The starting design was a minibinder of two strands and three helices, set against a bacterial nucleotidyl transferase domain-containing protein.

Target sequence: MKAMILAAGLGTRLRPLTDDRPKALVELAGRTLLDITLSRLRSFGVREVIINVHHRAEMIVEYLKKNDNFGMGIEVSREEILLDTGGGLKKAAYFFLRDPAEQPFIVHNVDVISTIDLALRAASGS

Starting binder sequence: MPDLIPIDGGVLVRPKRRLRDAELIEFAIGFMRVLNEADDPETREEAERLFRGFRAAARRSRRSRRARRRYLREIRALLERVRRR

Folding the sequences together gives this model.
Amino acid sequence: MKAMILAAGLGTRLRPLTDDRPKALVELAGRTLLDITLSRLRSFGVREVIINVHHRAEMIVEYLKKNDNFGMGIEVSREEILLDTGGGLKKAAYFFLRDPAEQPFIVHNVDVISTIDLALRAASGS
Amino acid sequence: MPDLIPIDGGVLVRPKRRLRDAELIEFAIGFMRVLNEADDPETREEAERLFRGFRAAARRSRRSRRARRRYLREIRALLERVRRR
């Protein structure tokens, strides 16, 4: 199964931590948001991922290399701000269209903060 | 059989055919990008309305396909507005 990770958000709510790094490399409890997201996708049977970023793609590529792509097939794709929105969506969609596919795939945000909030609420309720 | 299924943190996309699925894939990515990049509840509510409309326009007829193209144009426009801020 394939997935796309959206790691290109402005990250305004994480701003001091995102001033010098992409949101995907912000750490929570000693793990990057990207590590946490990849682990979750792997548990769904995902083995091939494209990571969509605006900037600092070199940092993400180096991080993935250091971790052997977490045993997955990973591609990093830059989305430049100057591309029109229609062209950007078509380029992103090609990752899924280039293979013959009747298989499902996932589009997933790298933002773990909302996931953490849900986990905290689930722990407090019955 | 829904072709878009919301999940926690994402969307599960169930394509059927390569050529007919381009609009589905583009809409799913555009929707998730709006949710990822917008901070205000009004924009997120508009995106969710477009998602429900696109999903309800099952590709059973010419009118449904035309409606899906409109929802795709609207989610693109919404994403473009989000990015101008």
């Amino acid at each position: 199964m394939k997935a796309m990770i959206l790691a290109a958000g402005l990250g305004t709510r994480l701003r001091p931590l995102t001033d010098d790094r992409p949101k995907a490399l912000v750490e929570l409890a000693g793990r990057t948001l990207l590590d946490i997201t990849l682990s979750r996708l792997r548990s769904f049977g995902v083995r091939e991922v494209i990571i969509n970023v605006h900037h600092r793609a070199e940092m993400i590529v180096e991080y993935l290399k250091k971790n052997d792509n977490f045993g997955m097939g990973i591609e990093v794709s830059r989305e430049e701000i100057l591309l029109d929105t229609g062209g950007g969506l078509k380029k992103a969609a090609y990752f899924f269209l280039r293979d013959p596919a009747e298989q499902p795939f996932i589009v997933h945000n790298v933002d773990v903060i909302s996931t953490i909030d849900l986990a905290l609420r689930a722990a407090s309720g019955s | 059989m829904p072709d878009l299924i919301p999940i926690d943190g994402g969307v599960l996309v169930r394509p059927k055919r390569r050529l007919r699925d381009a609009e589905l894939i583009e809409f799913a990515i555009g929707f998730m990008r709006v949710l990822n990049e917008a901070d205000d509840p009004e924009t997120r509510e508009e995106a969710e309305r477009l998602f429900r409309g696109f999903r309800a326009a099952a590709r059973r007829s010419r009118r449904s396909r035309r409606a899906r193209r409109r929802y795709l144009r609207e989610i693109r426009a919404l994403l473009e507005r989000v990015r101008r801020r």

The binder's second strand paired with a target strand, V11 and V13 making backbone hydrogen bonds to target V107 and F105, while G9 in the preceding loop bonded to target N109. Its first helix laid I25, I29 and M32 across a hydrophobic face that included target L89, A93, F96 and V107. All structures here were computed, and effects on binding were inferred from them rather than measured. Each candidate was compared with the parent, the best design up to that point.

## Candidate 1

For the binder carrying K16R+L72M, association was predicted to be strongly disfavored relative to the parent. Loop residue 16 only grazed target E102 either way, and M72 in the third helix brushed target L89. Binder L79 lost its packing on target T85, but such small changes did not explain the drop.

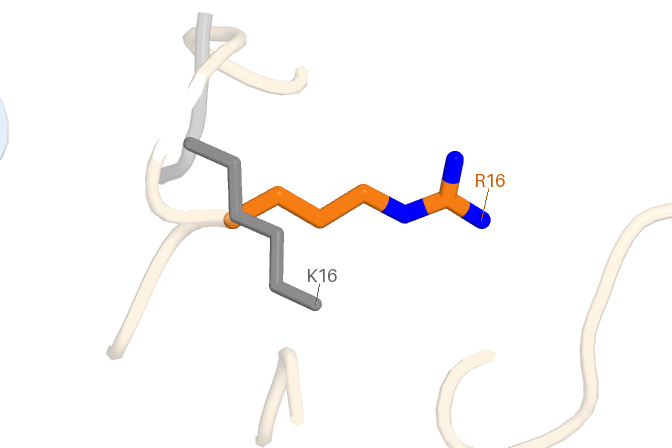
Close-up of K16R, old side chain gray and new one orange, with no target residue (blue elsewhere) near enough to draw. Each close-up shows one of several predicted models, with close polar atoms joined by dashes; a bond that most other predictions lack is treated as absent in the text.

## Candidate 2

The D8P+E26A+M32L variant was predicted to bind about as well as the parent. P8 gave up a salt bridge to target R40 but kept the backbone hydrogen bond, and A26 lost target K90. L32 added packing on target L6 and a backbone bond to target N109. The pose shifted, and gains may have offset losses.

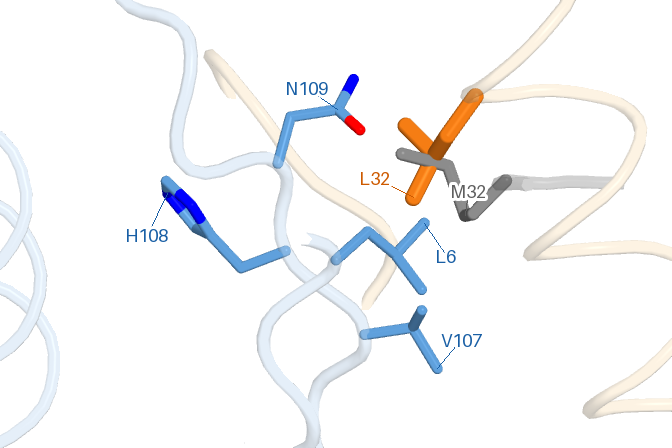
M32L beside target L6, V107, H108 and N109.

## Candidate 3

After D21K+I25L+D39T, the binder was expected to hold the target more tightly, and it became the parent. In the first helix, D21 had made no steady contact, whereas K21 hydrogen-bonded to the backbone of target F96, D99 and P100, as suits a long side chain with a donor at its tip. L25 stayed on target A93, F96 and F105, and T39 lost a hydrogen bond to target T12. The pose also shifted, so no single substitution could be credited.

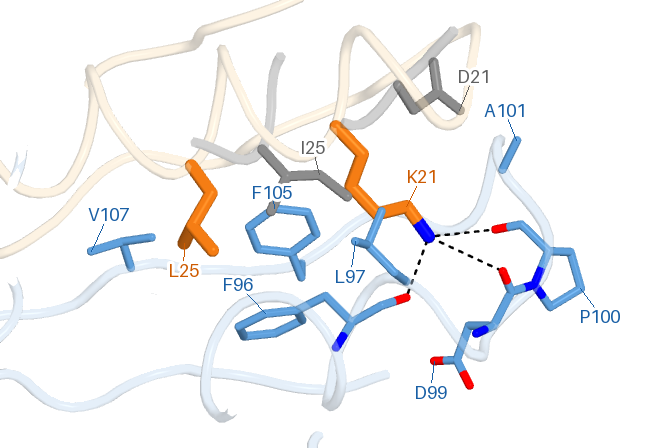
I25L and D21K with target F96, L97, D99, P100 and F105.

## Candidate 4

With A22V+M32L, predicted association was favored over the parent, and both substitutions were carried forward. V22 packed on target L97, which alanine had only grazed. L32 kept the backbone bond to target N109 but moved its packing from that polar residue to target L6 and V107. Both changes plausibly buried more hydrophobic surface.

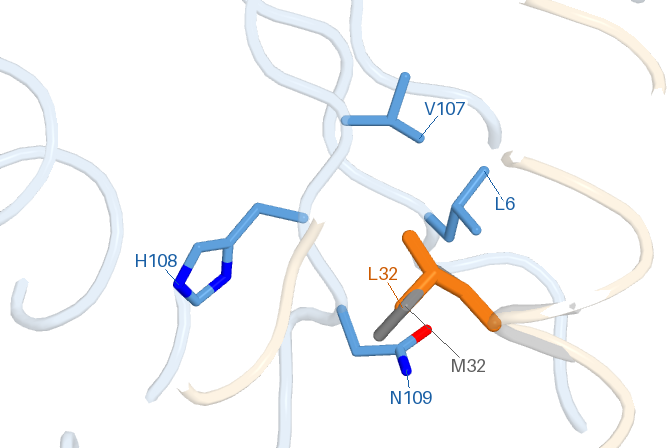
M32L among target L6, V107, H108 and N109.

## Candidate 5

The D8Q+L25F variant bound worse in the prediction. Q8 lost the hydrogen bond to target S114, though it gained a backbone bond to target H108. F25 kept all of leucine's partners and added target M4 and V107. More contact was therefore no guarantee of improvement; the ring may have crowded the site, or the aspartate may have been missed.

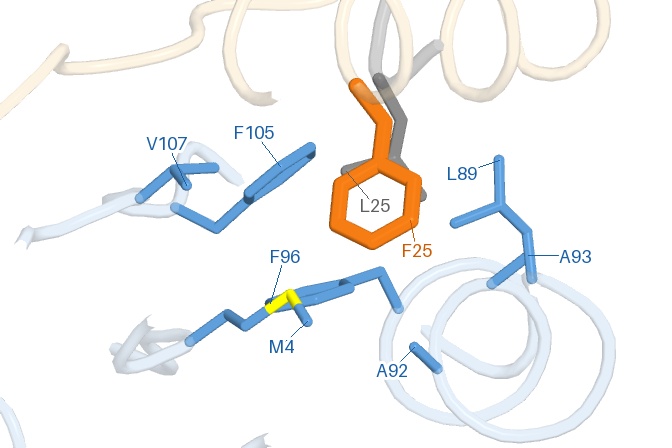
L25F with target M4, L89, A92, A93, F96, F105 and V107.

## Candidate 6

After L12F+R33K+R83Q, the modelled binder held on about as tightly as the parent. On the second strand, F12 packed on target M1, P104 and I106, which leucine had only brushed. K33 lost the hydrogen bond to target N52, and Q83 lost one to the backbone of target L82. Either these bonds mattered little or the new packing compensated.

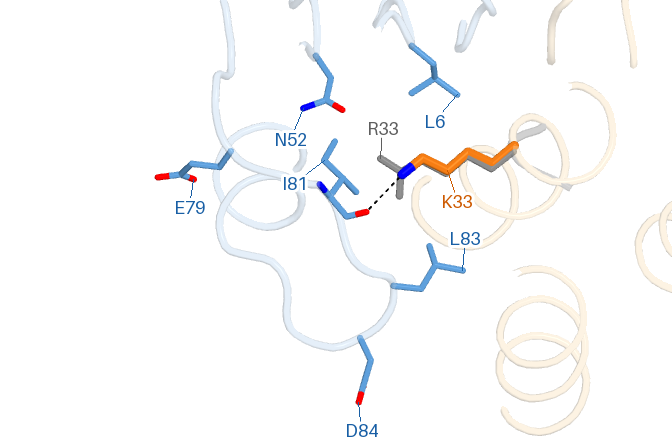
R33K near target L6, N52, E79 and I81.

## Candidate 7

For L12M+R18M+K21V, computed association was on par with the parent. M18 and V21 gave up their hydrogen bonds to the target backbone between F96 and P100 but still packed on target L97, while M12 settled on target P104 and I106. Hydrophobic contact apparently could stand in for those bonds.

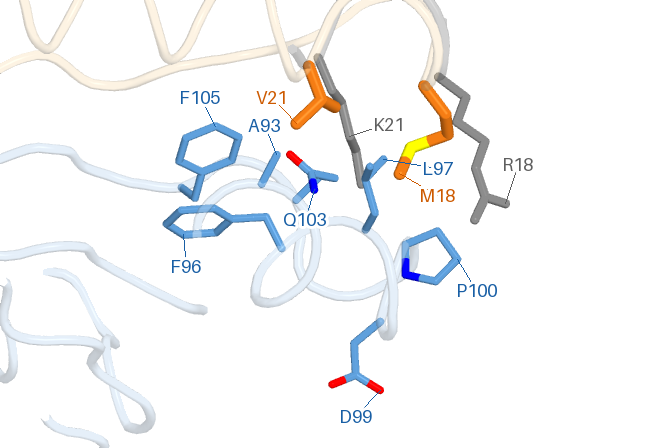
K21V and R18M around target F96, L97, P100 and F105.

## Candidate 8

The D8V+P15I variant was predicted to bind far worse. V8 packed on target R40 and A119 but lost the bond to target S114, and I15 kept target F105 while losing Q103. Binder N36 also let go of target N109 and D111. Placing β-branched residues in both loops may have disturbed their shape.

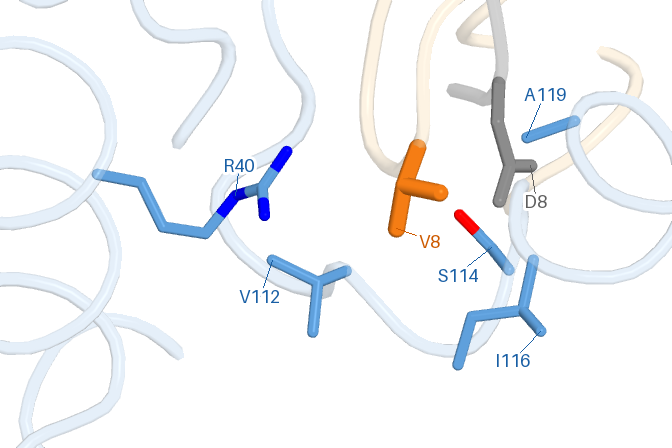
D8V with target R40, V112, S114, I116 and A119.

## Candidate 9

After V11Y+V13F, the binder's predicted grip was much looser than the parent's. Both strand positions kept their backbone pairing, and F13 added packing on target V107. However, the pose shifted, and binder R18 and K21 stopped packing on target L97. The aromatic rings probably took too much room for strand and helix to sit as before.

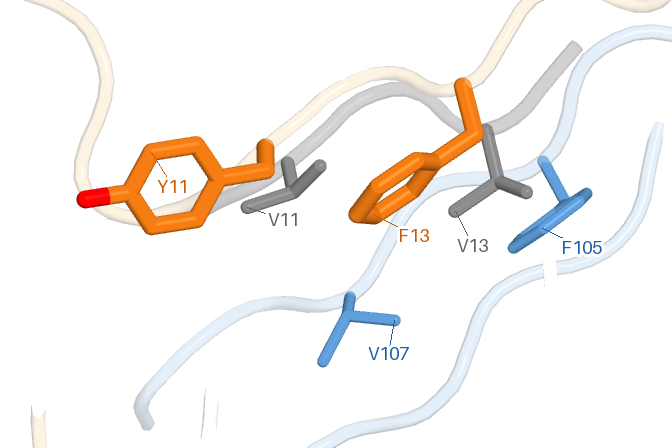
V13F and V11Y against target F105 and V107.

## Candidate 10

With G9T+K16H, association was computed to be heavily disfavored, and no reliable pose emerged. In the parent, G9 bonded to the backbone of target N109, whereas K16 merely skimmed target E102. Glycine can adopt backbone angles that threonine cannot, making G9T the likelier cause.

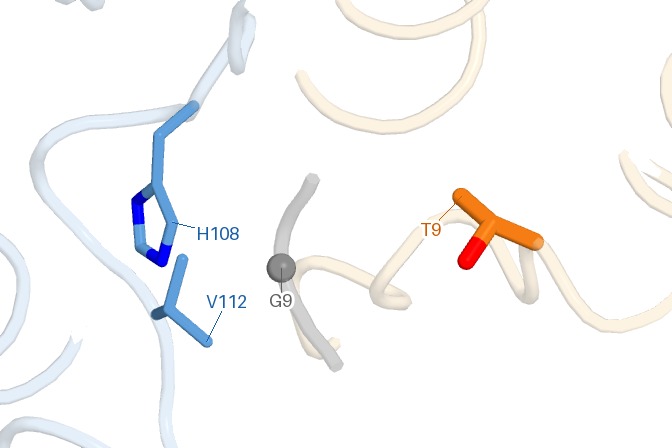
G9T laid onto the parent's pose, near target H108 and V112.

## Candidate 11

The R17S+R33S variant bound about as well in the model. Loop residue 17 only brushed target A101 before and after, and S33 lost the hydrogen bond to target N52. As with lysine at position 33, that bond appeared dispensable.

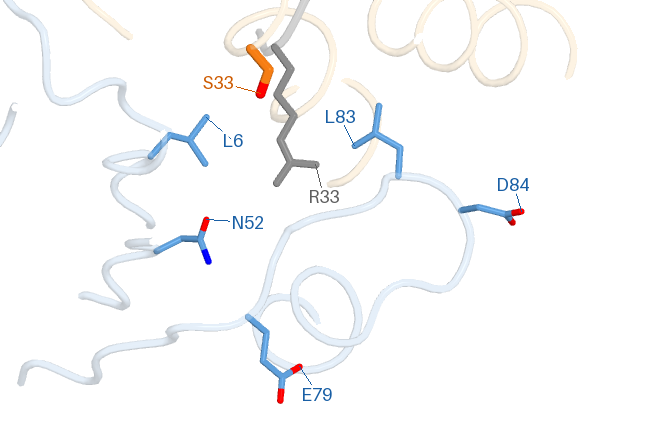
R33S near target L6, N52 and E79.

## Candidate 12

After R18Y+A28I+L32R, the binder was expected to hold on far more loosely. The pose shifted, and none of these first-helix positions kept a steady contact. A28 and L32 had packed on target V107, so extra bulk and a charge there probably pushed the helix away, though R18's lost hold on target L97 could have contributed.

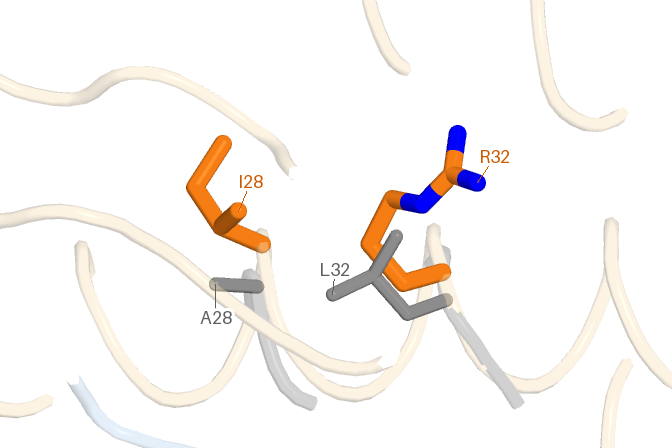
L32R and A28I, with the parent laid onto the new pose and no target residue near enough to draw.

## Candidate 13

For K21L+I29V+R76Y, predicted association matched the parent's. L21 traded hydrogen bonds for packing on target F96 and F105, while keeping L97. The smaller V29 still covered target M4 and L6 and also met L89, and Y76 in the third helix stayed marginal. The hydrophobic face evidently accepted these aliphatic replacements.

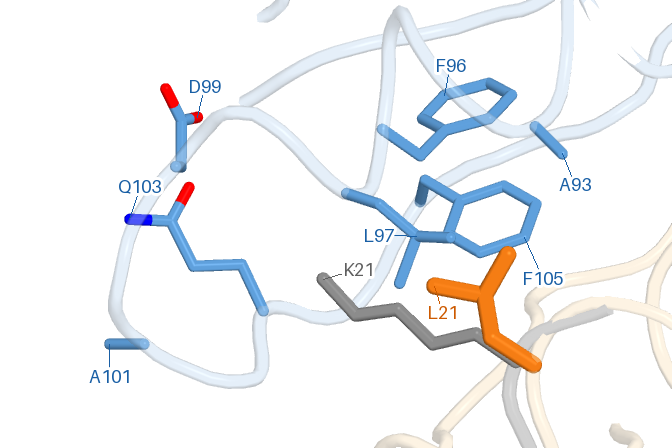
K21L with target A93, F96, L97 and F105.

## Candidate 14

The K21S+L25I+L32M variant was computed to bind much worse. S21 lost its hydrogen bonds and only grazed target L97. I25 no longer packed on target L89, A92 or A93, and M32 left target L6 and V107. Thinner packing along the first helix was the likely cause, though the shares could not be separated.

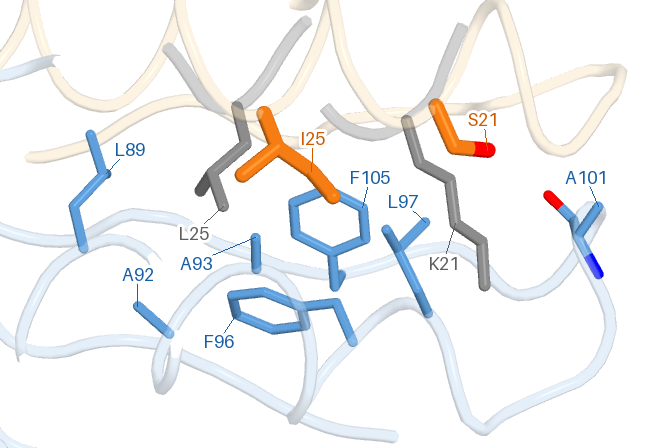
L25I and K21S facing target L89, A92, A93, F96 and L97.

## Candidate 15

After K16H+R44A, the modelled hold was about as tight as the parent's. H16 remained at the fringe, and A44 in the second helix removed a positive charge near target R13 without evident benefit. That H16 was tolerated here strengthened the case against G9T in candidate 10.

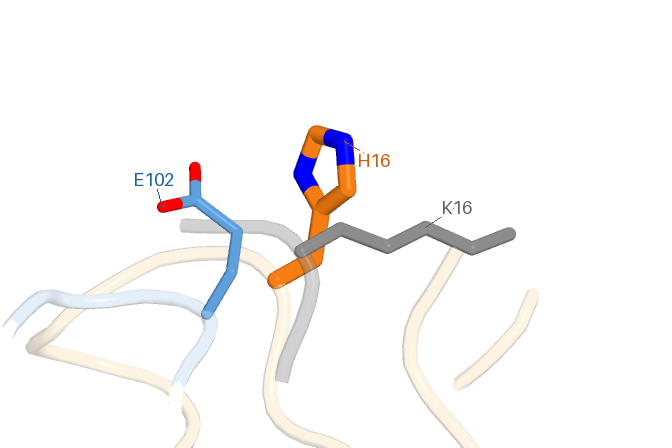
K16H beside target E102.

## Candidate 16

With I7W+L12Q, predicted association was level with the parent. On the first strand, W7 kept target I106 and added F44 and H108, while Q12 packed on target I106. This edge seemed to have room for larger or polar side chains without rewarding them.

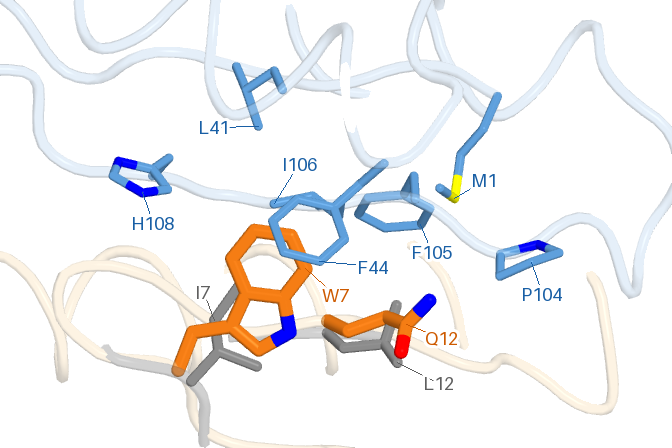
I7W and L12Q with target F44, P104, I106 and H108.

## Candidate 17

The K21A+L72M variant was expected to bind about as well as the parent. A21 lost lysine's hydrogen bonds but still packed on target L97, and position 72 made no steady contact either way. Lysine was thus not essential at 21. The tolerance of M72 pointed toward K16R in candidate 1, although the parent had since changed.

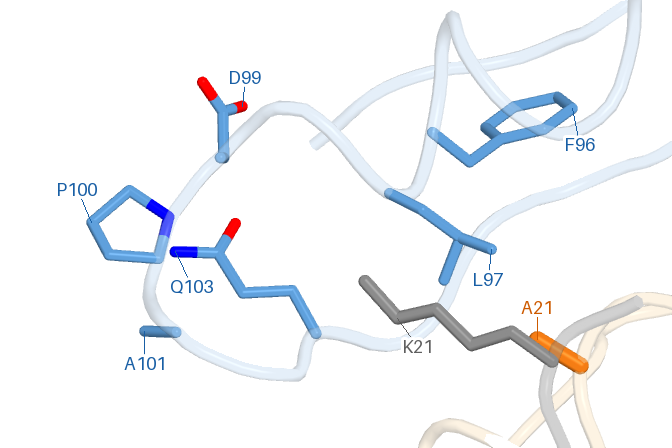
K21A near target F96, L97, D99 and P100.

## Candidate 18

After A28Y+L32Q, the predicted hold was far looser, and the binder could not be placed with confidence. In the parent, A28 and L32 sat on target V107, with L32 also covering target L6. A large ring and a polar amide probably fitted this hydrophobic spot poorly, echoing candidate 12.

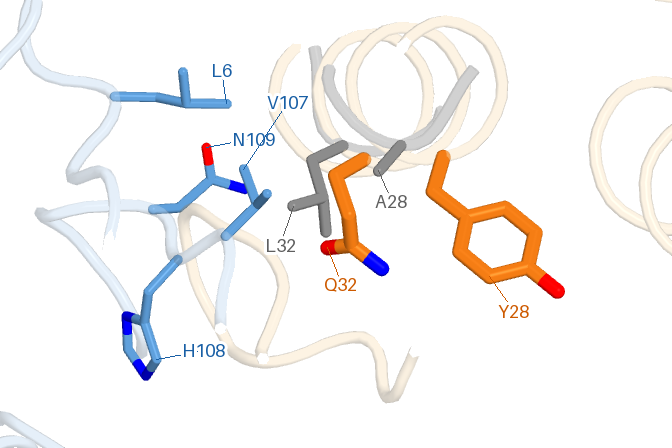
L32Q and A28Y laid onto the parent's pose, near target L6, V107, H108 and N109.

## What the target favored

The best design was candidate 4, carrying D21K+A22V+I25L+M32L+D39T. It was predicted to bind far better than the start, with a confidently modelled interface.

Final binder sequence: MPDLIPIDGGVLVRPKRRLRKVELLEFAIGFLRVLNEATDPETREEAERLFRGFRAAARRSRRSRRARRRYLREIRALLERVRRR

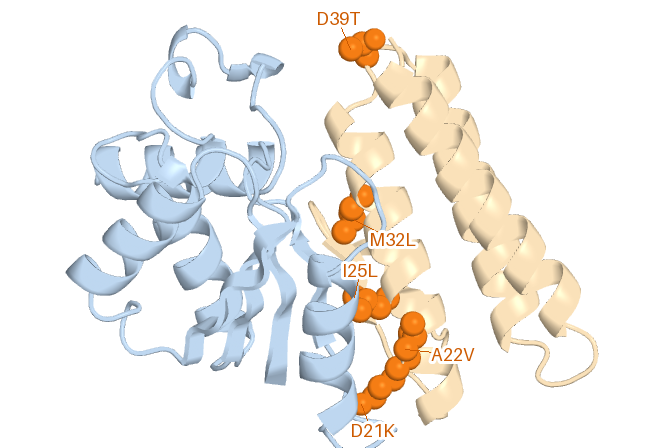
The final complex, target pale blue and binder pale orange, with side chains that differ from the start as orange spheres.

The predictions favored backbone pairing with target F105, V107 and N109, supported by glycine at binder position 9 and compact valines at 11 and 13. Alongside it, they favored an aliphatic helix face: valine at 22 on target L97, leucine at 25 among target L89, A92, A93, F96 and F105, isoleucine or valine at 29 on target M4 and L6, and alanine at 28 with leucine at 32 on target V107. Binder position 21 accepted lysine or a nonpolar residue packing on target L97, and aspartate was the safest choice at 8. Binder positions 7, 12 and 33 were permissive.

The changes to avoid, bearing in mind that each was tested alongside others, were aromatics at binder positions 11, 13 and 25, bulk at 28, polar or charged residues at 32, and replacement of G9. The predictions favored a close fit between strand, helix and target over simply adding contacts.